Side-chain swaps in a nanobody against translation initiation factor IF-1

Target, translation initiation factor IF-1: MAKEEVLEFPGVVTELLPNATFRVKLENEHEIIAHTAGRMRKNRIRVLAGDKVLVEMTPYDLTKGRITYRFK

Starting nanobody, numbered sequentially along its chain: QVQLQESGGGLVQPGGSLRLSCAASGFTFSKYIMSWVRQAPEKGLEWVSTIFPNGAYTYYKDSVKGRFTVSRDNAKNTLYLQMNSLKPEDAAQYYCARHGDPTNDGHGEGIDLRGQGTQVTVSS

Folding the sequences together gives this model.
Amino acid sequence: MAKEEVLEFPGVVTELLPNATFRVKLENEHEIIAHTAGRMRKNRIRVLAGDKVLVEMTPYDLTKGRITYRFK
Amino acid sequence: QVQLQESGGGLVQPGGSLRLSCAASGFTFSKYIMSWVRQAPEKGLEWVSTIFPNGAYTYYKDSVKGRFTVSRDNAKNTLYLQMNSLKPEDAAQYYCARHGDPTNDGHGEGIDLRGQGTQVTVSS
């Protein structure tokens, strides 16, 4: 099993965007566009503006991310 | 003209140190997330380190953490990589890489600019 490098960033969803994407402001003050992970969609975890989330990004593309967790 | 130019590579013994530099020109360097990536012969591109625009947030591949330090001088449009305790597995062509603007709703090309690289060779 190949282990891919990923970076994880806490952030806050600032805006819901078309096509099930989200603008997220990361802990380091940068904004990216993210989508929810398939596991979250399968579990019907909905993401709203203001939600605290964990964003996973590949170090090879830090312009887009994947929301893998919503904090309560 | 938009350009990244790496320098500072060379031949060192195991345990040695090198400091790489990357001069940026033709764009607003201080706005961009920057990375060092490397490529050894017969291998794919491997991420090494990333630094965010203000220099306060740095990230490292696990195998170099504690040995490498990334930094930037936005006044000089220069990215640096201090490499200490070099190992044979660190030998590679090292590239300075610019990430696309994270606030742009553009096409998803992550790294959108790289230099020609500088060679790091580690041998006894």
């Amino acid at each position: 099993m190949a282990k891919e490098e990923v970076l994880e960033f806490p952030g806050v969803v600032t805006e819901l965007l078309p096509n099930a994407t989200f603008r997220v402001k990361l802990e380091n003050e940068h904004e990216i566009i993210a989508h929810t992970a398939g596991r979250m969609r399968k579990n019907r975890i909905r993401v709203l503006a203001g939600d605290k989330v964990l964003v996973e990004m590949t170090p090879y593309d830090l312009t887009k991310g994947r929301i893998t967790y919503r904090f309560k | 003209q938009v350009q990244l130019q790496e320098s500072g590579g060379g031949l060192v013994q195991p345990g040695g140190s090198l400091r790489l530099s990357c001069a940026a020109s033709g764009f607003t360097f201080s706005k961009y997330i920057m990375s060092w990536v490397r490529q050894a012969p017969e291998k794919g591109l491997e991420w090494v380190s990333t630094i965010f625009p203000n220099g306060a947030y740095t990230y490292y591949k696990d195998s170099v953490k504690g040995r490498f330090t990334v930094s930037r001088d936005n006044a000089k449009n220069t990215l640096y990589l201090q490499m200490n305790s070099l190992k044979p597995e660190d030998a590679a062509q090292y590239y300075c890489a610019r990430h696309g603007d994270p606030t742009n709703d553009g096409h998803g090309e992550g790294i959108d600019l790289r230099g020609q690289g500088t060679q790091v060779t580690v041998s006894s």

All structures and binding outcomes described here were predicted by computer, and none was measured.

1. The first mutant combined Tyr59Val in CDR2 with Asp101Ile and Pro102Asp in CDR3. Tyr59 had rested on target Leu7 and Phe9, Asp101 had grazed target Thr63, and Pro102 had skimmed the target's His30–Ile32 strand, Leu62 and Thr63. Predicted binding went down sharply. No reliable complex emerged, so the loss of aromatic packing at position 59 was only one possible cause.

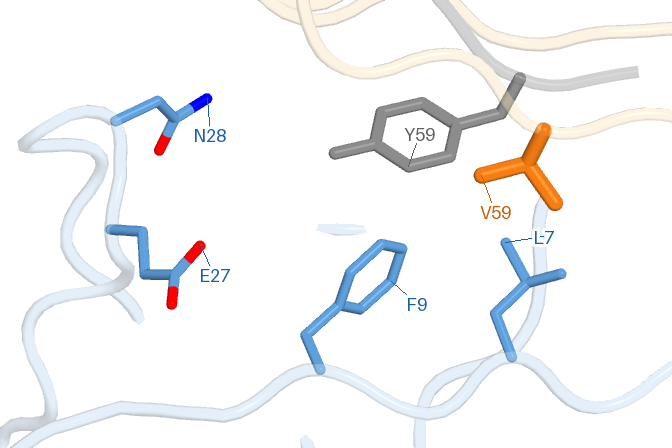
Tyr59Val, with the old side chain in gray, the new one in orange, and target Leu7, Phe9, Glu27 and Asn28 in blue. Each close-up shows one of several predicted models, with close polar atoms joined by dashes; the text counts only contacts that most of the models share.

2. Asp105Glu lengthened a CDR3 side chain that had lain against target Ile33. The swap seemed to leave predicted affinity intact, and the starting design remained the running best. Glu105 found no lasting partner, suggesting that the contact between an acidic and a hydrophobic side chain had been worth little.

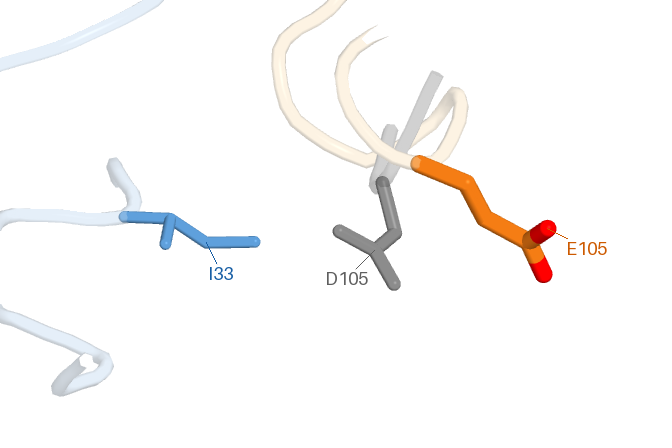
Asp105Glu beside target Ile33.

3. Pro53Lys in CDR2 accompanied Pro102Ile and Asn104Asp in CDR3. Pro53 had lacked a steady contact, Pro102 had made only glancing ones, and Asn104 had brushed target Ile33. Judged against the running best, the swaps conferred no real change in computed binding and were not kept. Ile102 packed against target Glu31, Ile32, Ile33 and Thr63, Lys53 grazed target His30, and Asp104 held no contact. Either the extra packing added little or the other swaps offset it.

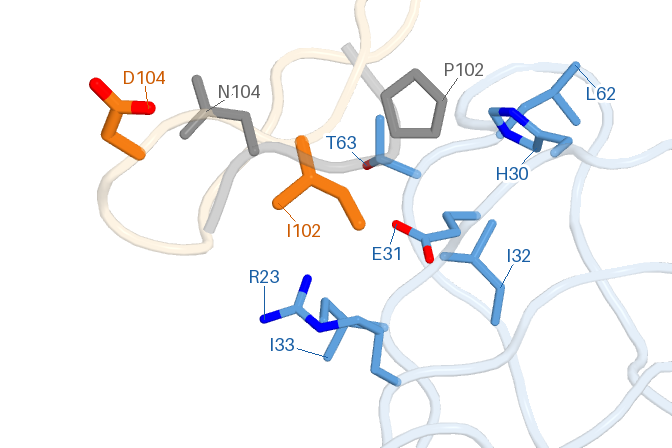
Pro102Ile and Asn104Asp with target Arg23, His30–Ile33, Leu62 and Thr63.

4. Gly100Ala, Thr103Tyr and Gly106Pro all fell in CDR3. Gly100 had lightly touched target Thr63, Thr103 had brushed target Arg23 and Glu31, and Gly106 had no regular partner. The swaps boosted predicted affinity, and this mutant became the running best. The new residues made little contact themselves, but binder Glu109 gained a salt bridge to target Lys64, while also nearing the like-charged target Asp61. Replacing two glycines may have stiffened the loop in a useful shape, although no single swap could be credited.

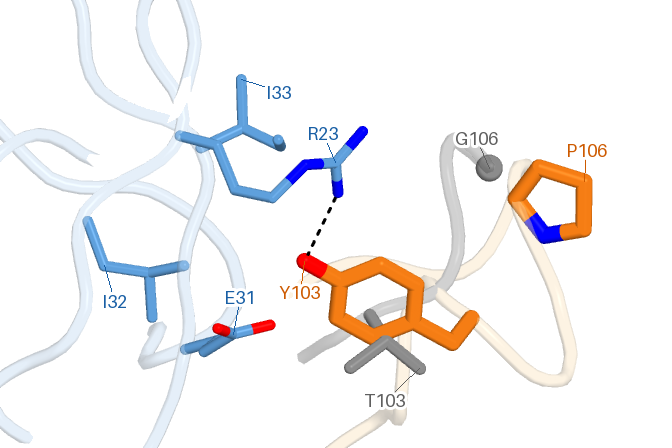
Thr103Tyr and Gly106Pro with target Arg23 and Glu31–Ile33, the old binder laid onto the new pose.

5. Pro53Lys was next paired with Asp105Gly and Gly108Lys in CDR3. Of the old residues, only Gly108 had reached the target, faintly, at Thr63. Against the running best, the mutant tied on modelled affinity and was set aside. Lys108 kept that faint contact and the other two made none, which probably explained the tolerance.

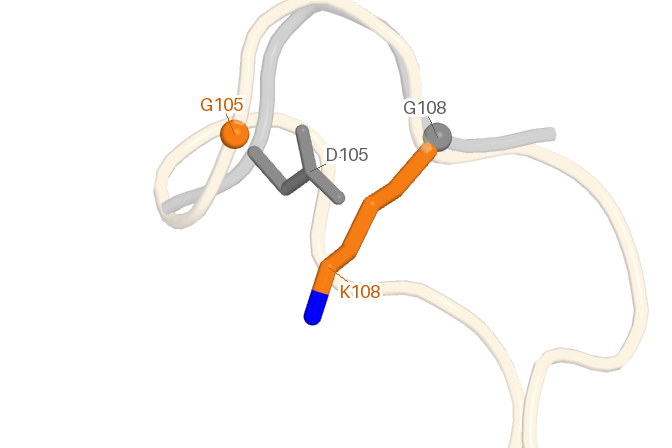
Gly108Lys and Asp105Gly, with no target residue near enough to be drawn.

6. Asn54Ser shortened a CDR2 residue that had just reached target Glu29. Predicted binding stayed put, and Asn54 was retained. Serine made no steady contact, so the original touch had apparently contributed little in this design.

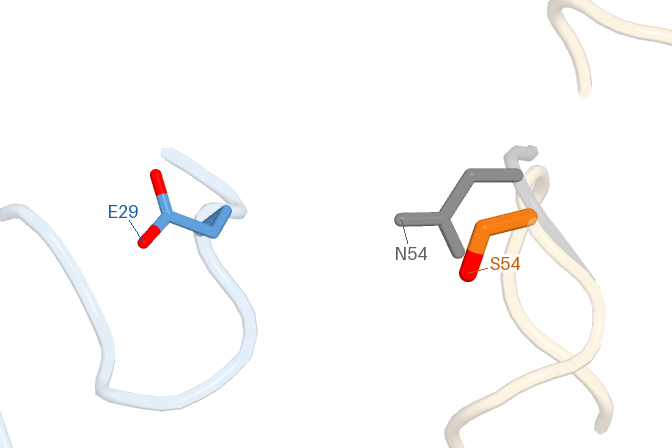
Asn54Ser beside target Glu29.

7. Ala56Lys in CDR2 joined Asp101Thr and Pro102Ile in CDR3. Pro102 had packed against target Thr63, while the other two had no stable partners. The swaps seemed to enhance predicted affinity and were carried forward. Ile102 lay against target Glu31, Ile32 and Thr63, Thr101 grazed Thr63, and Lys56 remained free. The branched isoleucine plausibly filled space between the target's strand and loop, but it had brought no net gain in mutant 3, so any benefit appeared to depend on the accompanying residues.

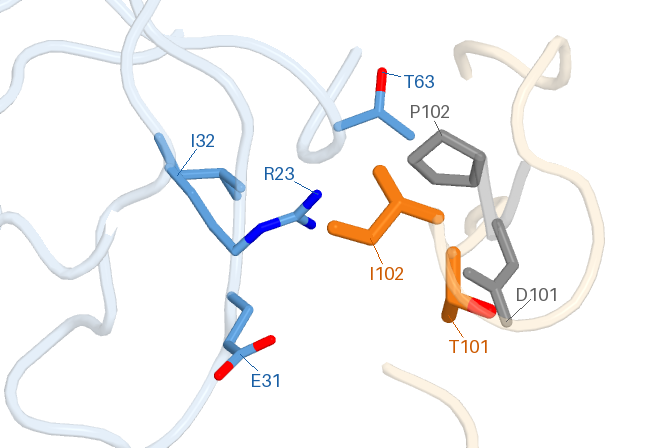
Pro102Ile and Asp101Thr with target Arg23, Glu31, Ile32 and Thr63.

8. Gly110Ala added a methyl group where the CDR3 backbone had hydrogen-bonded to target Asp61. Judged against the running best, it conferred diminished predicted binding and was dropped. Ala110 packed against Asp61 without the hydrogen bond. Binder Glu109 lost its contacts with target Lys64 and Asp61, and binder Tyr59 lost a hydrogen bond to target Asn28. Glycine probably allowed a close approach or backbone shape that even alanine disturbed.

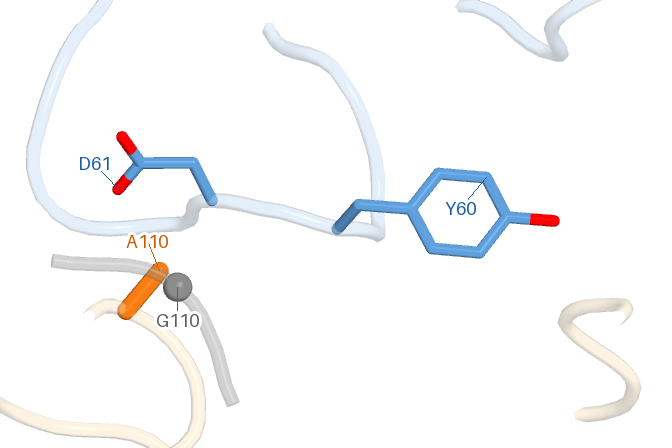
Gly110Ala beside target Tyr60 and Asp61.

9. Tyr59Trp, Ile102Leu and Glu109Tyr were made together. On the target, Tyr59 had engaged Leu7, Phe9 and Asn28, Ile102 had covered Glu31, Ile32 and Thr63, and Glu109 had paired with Lys64. The swaps severely compromised computed affinity and were discarded. No dependable pose remained to show why, although crowding by tryptophan and removal of the salt bridge were both plausible.

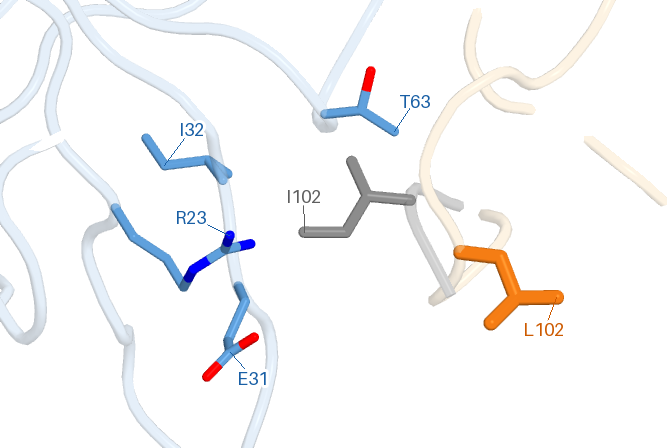
Ile102Leu with target Arg23, Glu31, Ile32 and Thr63.

10. Tyr103Leu, Glu109Asp and Gly110Tyr altered CDR3 residues that had formed, respectively, a hydrogen bond to target His30, the salt bridge to target Lys64 and the backbone bond to target Asp61. Against the running best, the mutant lost heavily on predicted affinity and was rejected. It could not be placed with confidence. Since alanine alone had been unfavorable at position 110, the much larger tyrosine was a likely contributor.

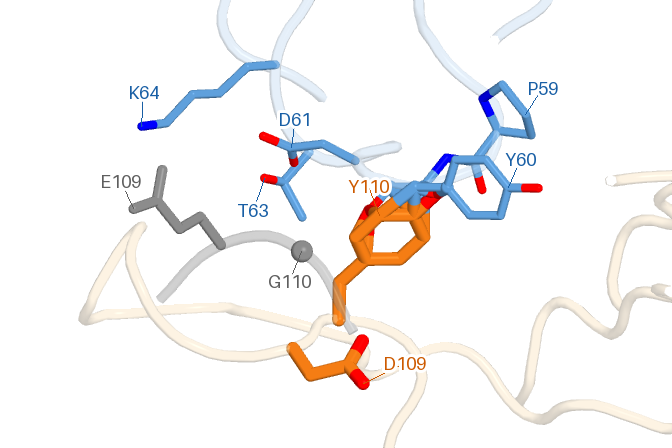
Gly110Tyr and Glu109Asp with target Pro59–Asp61, Thr63 and Lys64.

11. Gly108Tyr placed a ring at a CDR3 position that had only brushed target Thr63. Predicted binding went down, and the glycine stayed. Tyr108 made the same light contact, leaving the loss unexplained. Lysine had been tolerated here in mutant 5, which argued against a strict need for glycine.

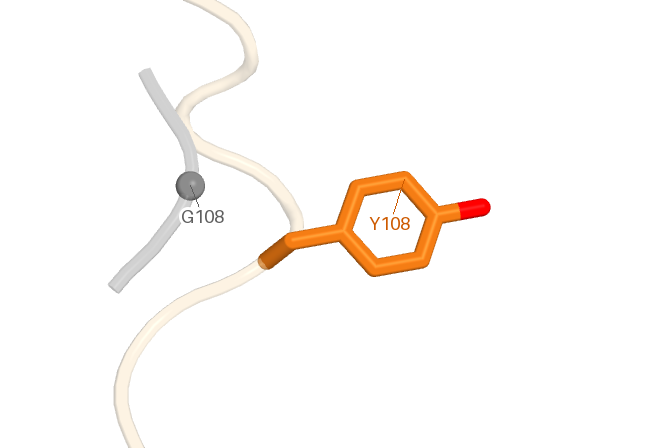
Gly108Tyr, with no target residue close enough to be drawn.

12. Thr50Tyr in CDR2 came with Ala100His and Ile111Lys in CDR3. The old residues had lightly touched target Leu62, Thr63 and Tyr60, respectively. The swaps seemed to diminish modelled affinity greatly and were not adopted. No trustworthy complex resulted. Larger or charged side chains may have fitted poorly against this target loop.

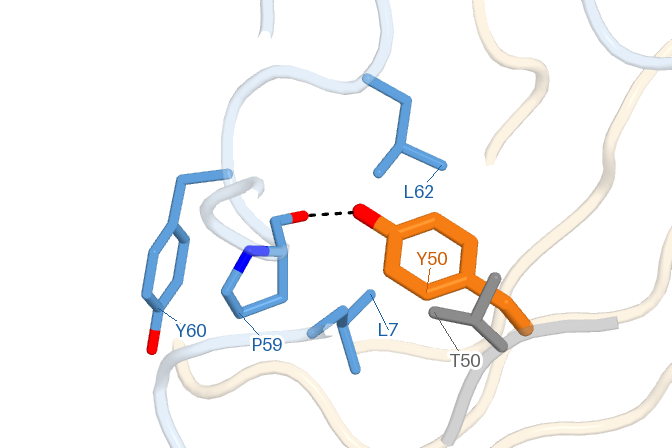
Thr50Tyr with target Leu7, Pro59, Tyr60 and Leu62.

13. Tyr57Asn in CDR2 was combined with Ala100Thr and Tyr103Thr. Tyr57 had rested on target Asn28 and hydrogen-bonded to the backbone of target Glu27, Ala100 had grazed target Thr63, and Tyr103 had bonded to target His30. Judged against the running best, the swaps conferred much weaker predicted binding and were abandoned. The nanobody shifted, and all three new residues made only slight contacts. Binder Phe52 and Tyr59 lost their hold on target Asn28, as did binder Ile102 on target Glu31. The two replaced tyrosines may have helped to set the binding orientation.

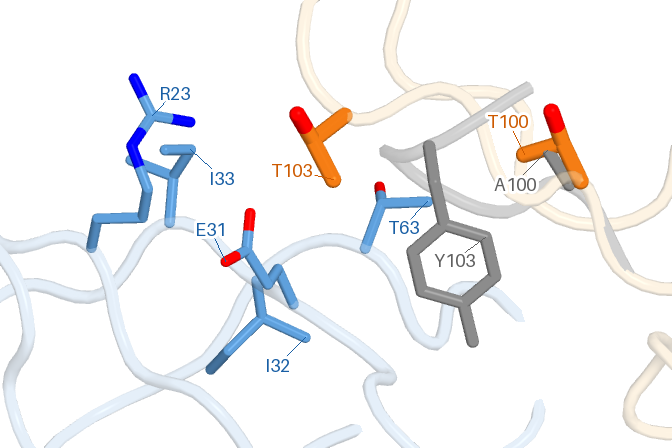
Tyr103Thr and Ala100Thr with target Arg23, Glu31–Ile33 and Thr63, the old binder laid onto the new pose.

14. Ile33Thr in the binder's CDR1 accompanied Phe52Asp in CDR2 and Ile102His in CDR3. Binder Ile33 had lain against target His30 and Leu62, Phe52 against target Phe9, Asn28 and His30, and Ile102 against target Glu31, Ile32 and Thr63. The swaps badly compromised expected affinity and were not kept. The pose became uncertain, perhaps because three hydrophobic packing residues had turned polar at once.

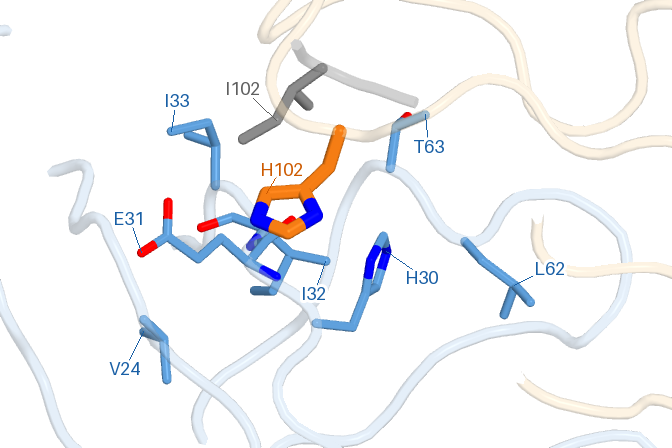
Ile102His with target Val24, His30–Ile33, Leu62 and Thr63, the mutant laid onto the earlier design's pose.

15. Tyr103Trp, Glu109Asp and Gly110Pro replaced the CDR3 partners of target His30, Lys64 and Asp61, respectively. Against the running best, the mutant lost on computed affinity and was set aside. Trp103 merely brushed target Arg23 and Glu31, Asp109 had no steady partner, and Pro110 packed against Asp61 without the backbone bond. Binder Tyr59 also lost its bond to target Asn28, and binder Ile102 its packing with target Ile32. Aspartate may have been too short for the salt bridge, but Gly110Ala alone had also broken it, so proline was equally suspect.

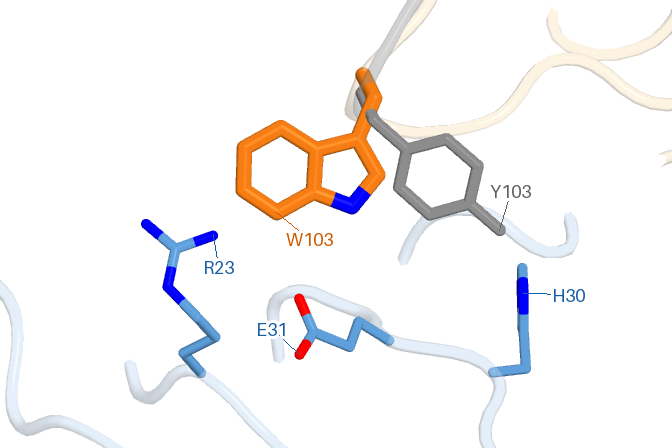
Tyr103Trp with target Arg23, His30 and Glu31.

16. Ile33Pro changed the binder's CDR1 residue that had packed against target His30 and Leu62. Predicted binding went up, and the mutant became the running best. Pro33 kept only the Leu62 contact, but binder Phe52 gained packing with target Leu62, binder His99 with target Tyr60, and binder Asn54 formed a hydrogen bond to target Glu29. The compact proline probably let the neighboring loops settle more closely onto the target.

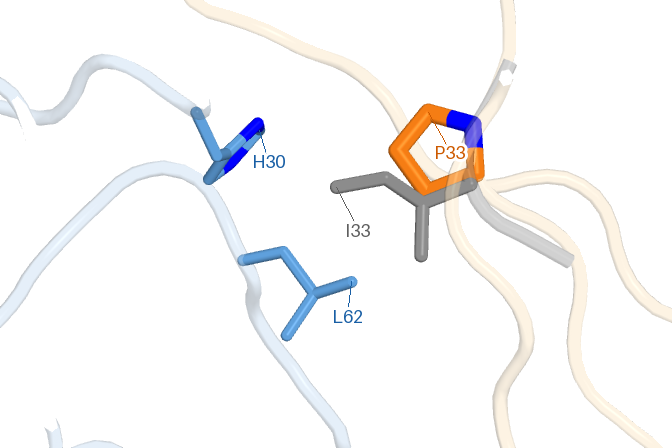
Binder swap Ile33Pro beside target His30 and Leu62.

17. Phe52Gln, Tyr57Thr and Tyr103Arg exchanged three aromatic residues. Phe52 had covered target Asn28, His30 and Leu62, Tyr57 had rested on Asn28, and Tyr103 had now lain against target Glu31. The swaps seemed to diminish predicted affinity steeply and were dropped. No credible pose was found. As in mutants 13 and 14, losing broad rings from this face was a possible cause.

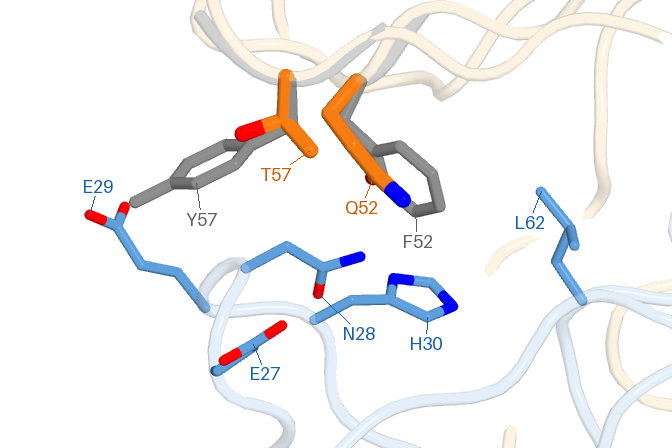
Phe52Gln and Tyr57Thr with target Glu27–His30 and Leu62, the mutant laid onto the earlier design's pose.

18. Phe52Ile and Tyr59Arg in CDR2 joined His99Phe in CDR3. On the target, Phe52 had touched Asn28, His30 and Leu62, Tyr59 had engaged Leu7, Phe9 and Asn28, and His99 had packed against Tyr60 and Leu62. Judged against the running best, the swaps conferred far poorer modelled binding and were rejected. Without a reliable structure the cause stayed open, although a charged arginine seemed ill suited to the target's hydrophobic Leu7 and Phe9.

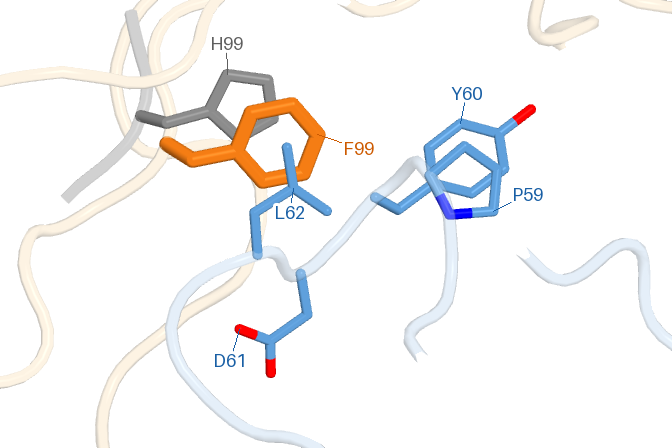
His99Phe with target Pro59, Tyr60, Asp61 and Leu62.

The best design overall was mutant 16, which carried Ile33Pro, Ala56Lys, Gly100Ala, Asp101Thr, Pro102Ile, Thr103Tyr and Gly106Pro. It was predicted to bind far better than the starting nanobody, and its interface was modelled with confidence.

Final sequence: QVQLQESGGGLVQPGGSLRLSCAASGFTFSKYPMSWVRQAPEKGLEWVSTIFPNGKYTYYKDSVKGRFTVSRDNAKNTLYLQMNSLKPEDAAQYYCARHATIYNDPHGEGIDLRGQGTQVTVSS

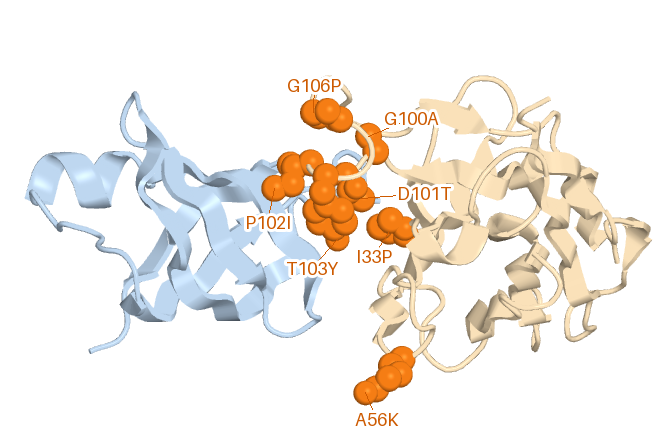
The whole final complex, with the target in pale blue, the binder in pale orange and the side chains that differ from the start as orange spheres.

For this target, the predictions favored a largely aromatic binding face. Framework Trp47, which was never varied, lay against target Leu7, Pro59 and Tyr60. In CDR2, Tyr59 covered target Leu7 and Phe9, while Phe52 and Tyr57 gathered around target Asn28. Target Leu62 was met by binder Phe52, His99 and a compact Pro33, the only swap to improve predicted binding when made alone.

In CDR3, the favored combination placed a hydrophobic Ile102 and an aromatic Tyr103 on the target's Glu31–Ile33 strand, Glu109 within reach of target Lys64, and Gly110 where its backbone could bond to target Asp61. Binder positions 53, 54 and 105 tolerated the changes tried. The predictions argued against adding a side chain at 110 or a tyrosine at 108, and against jointly placing bulky or charged residues at 50, 100 and 111. Every mutant that replaced Phe52, Tyr57 or Tyr59 fared far worse, so keeping those rings was the safer course, although none was tested alone.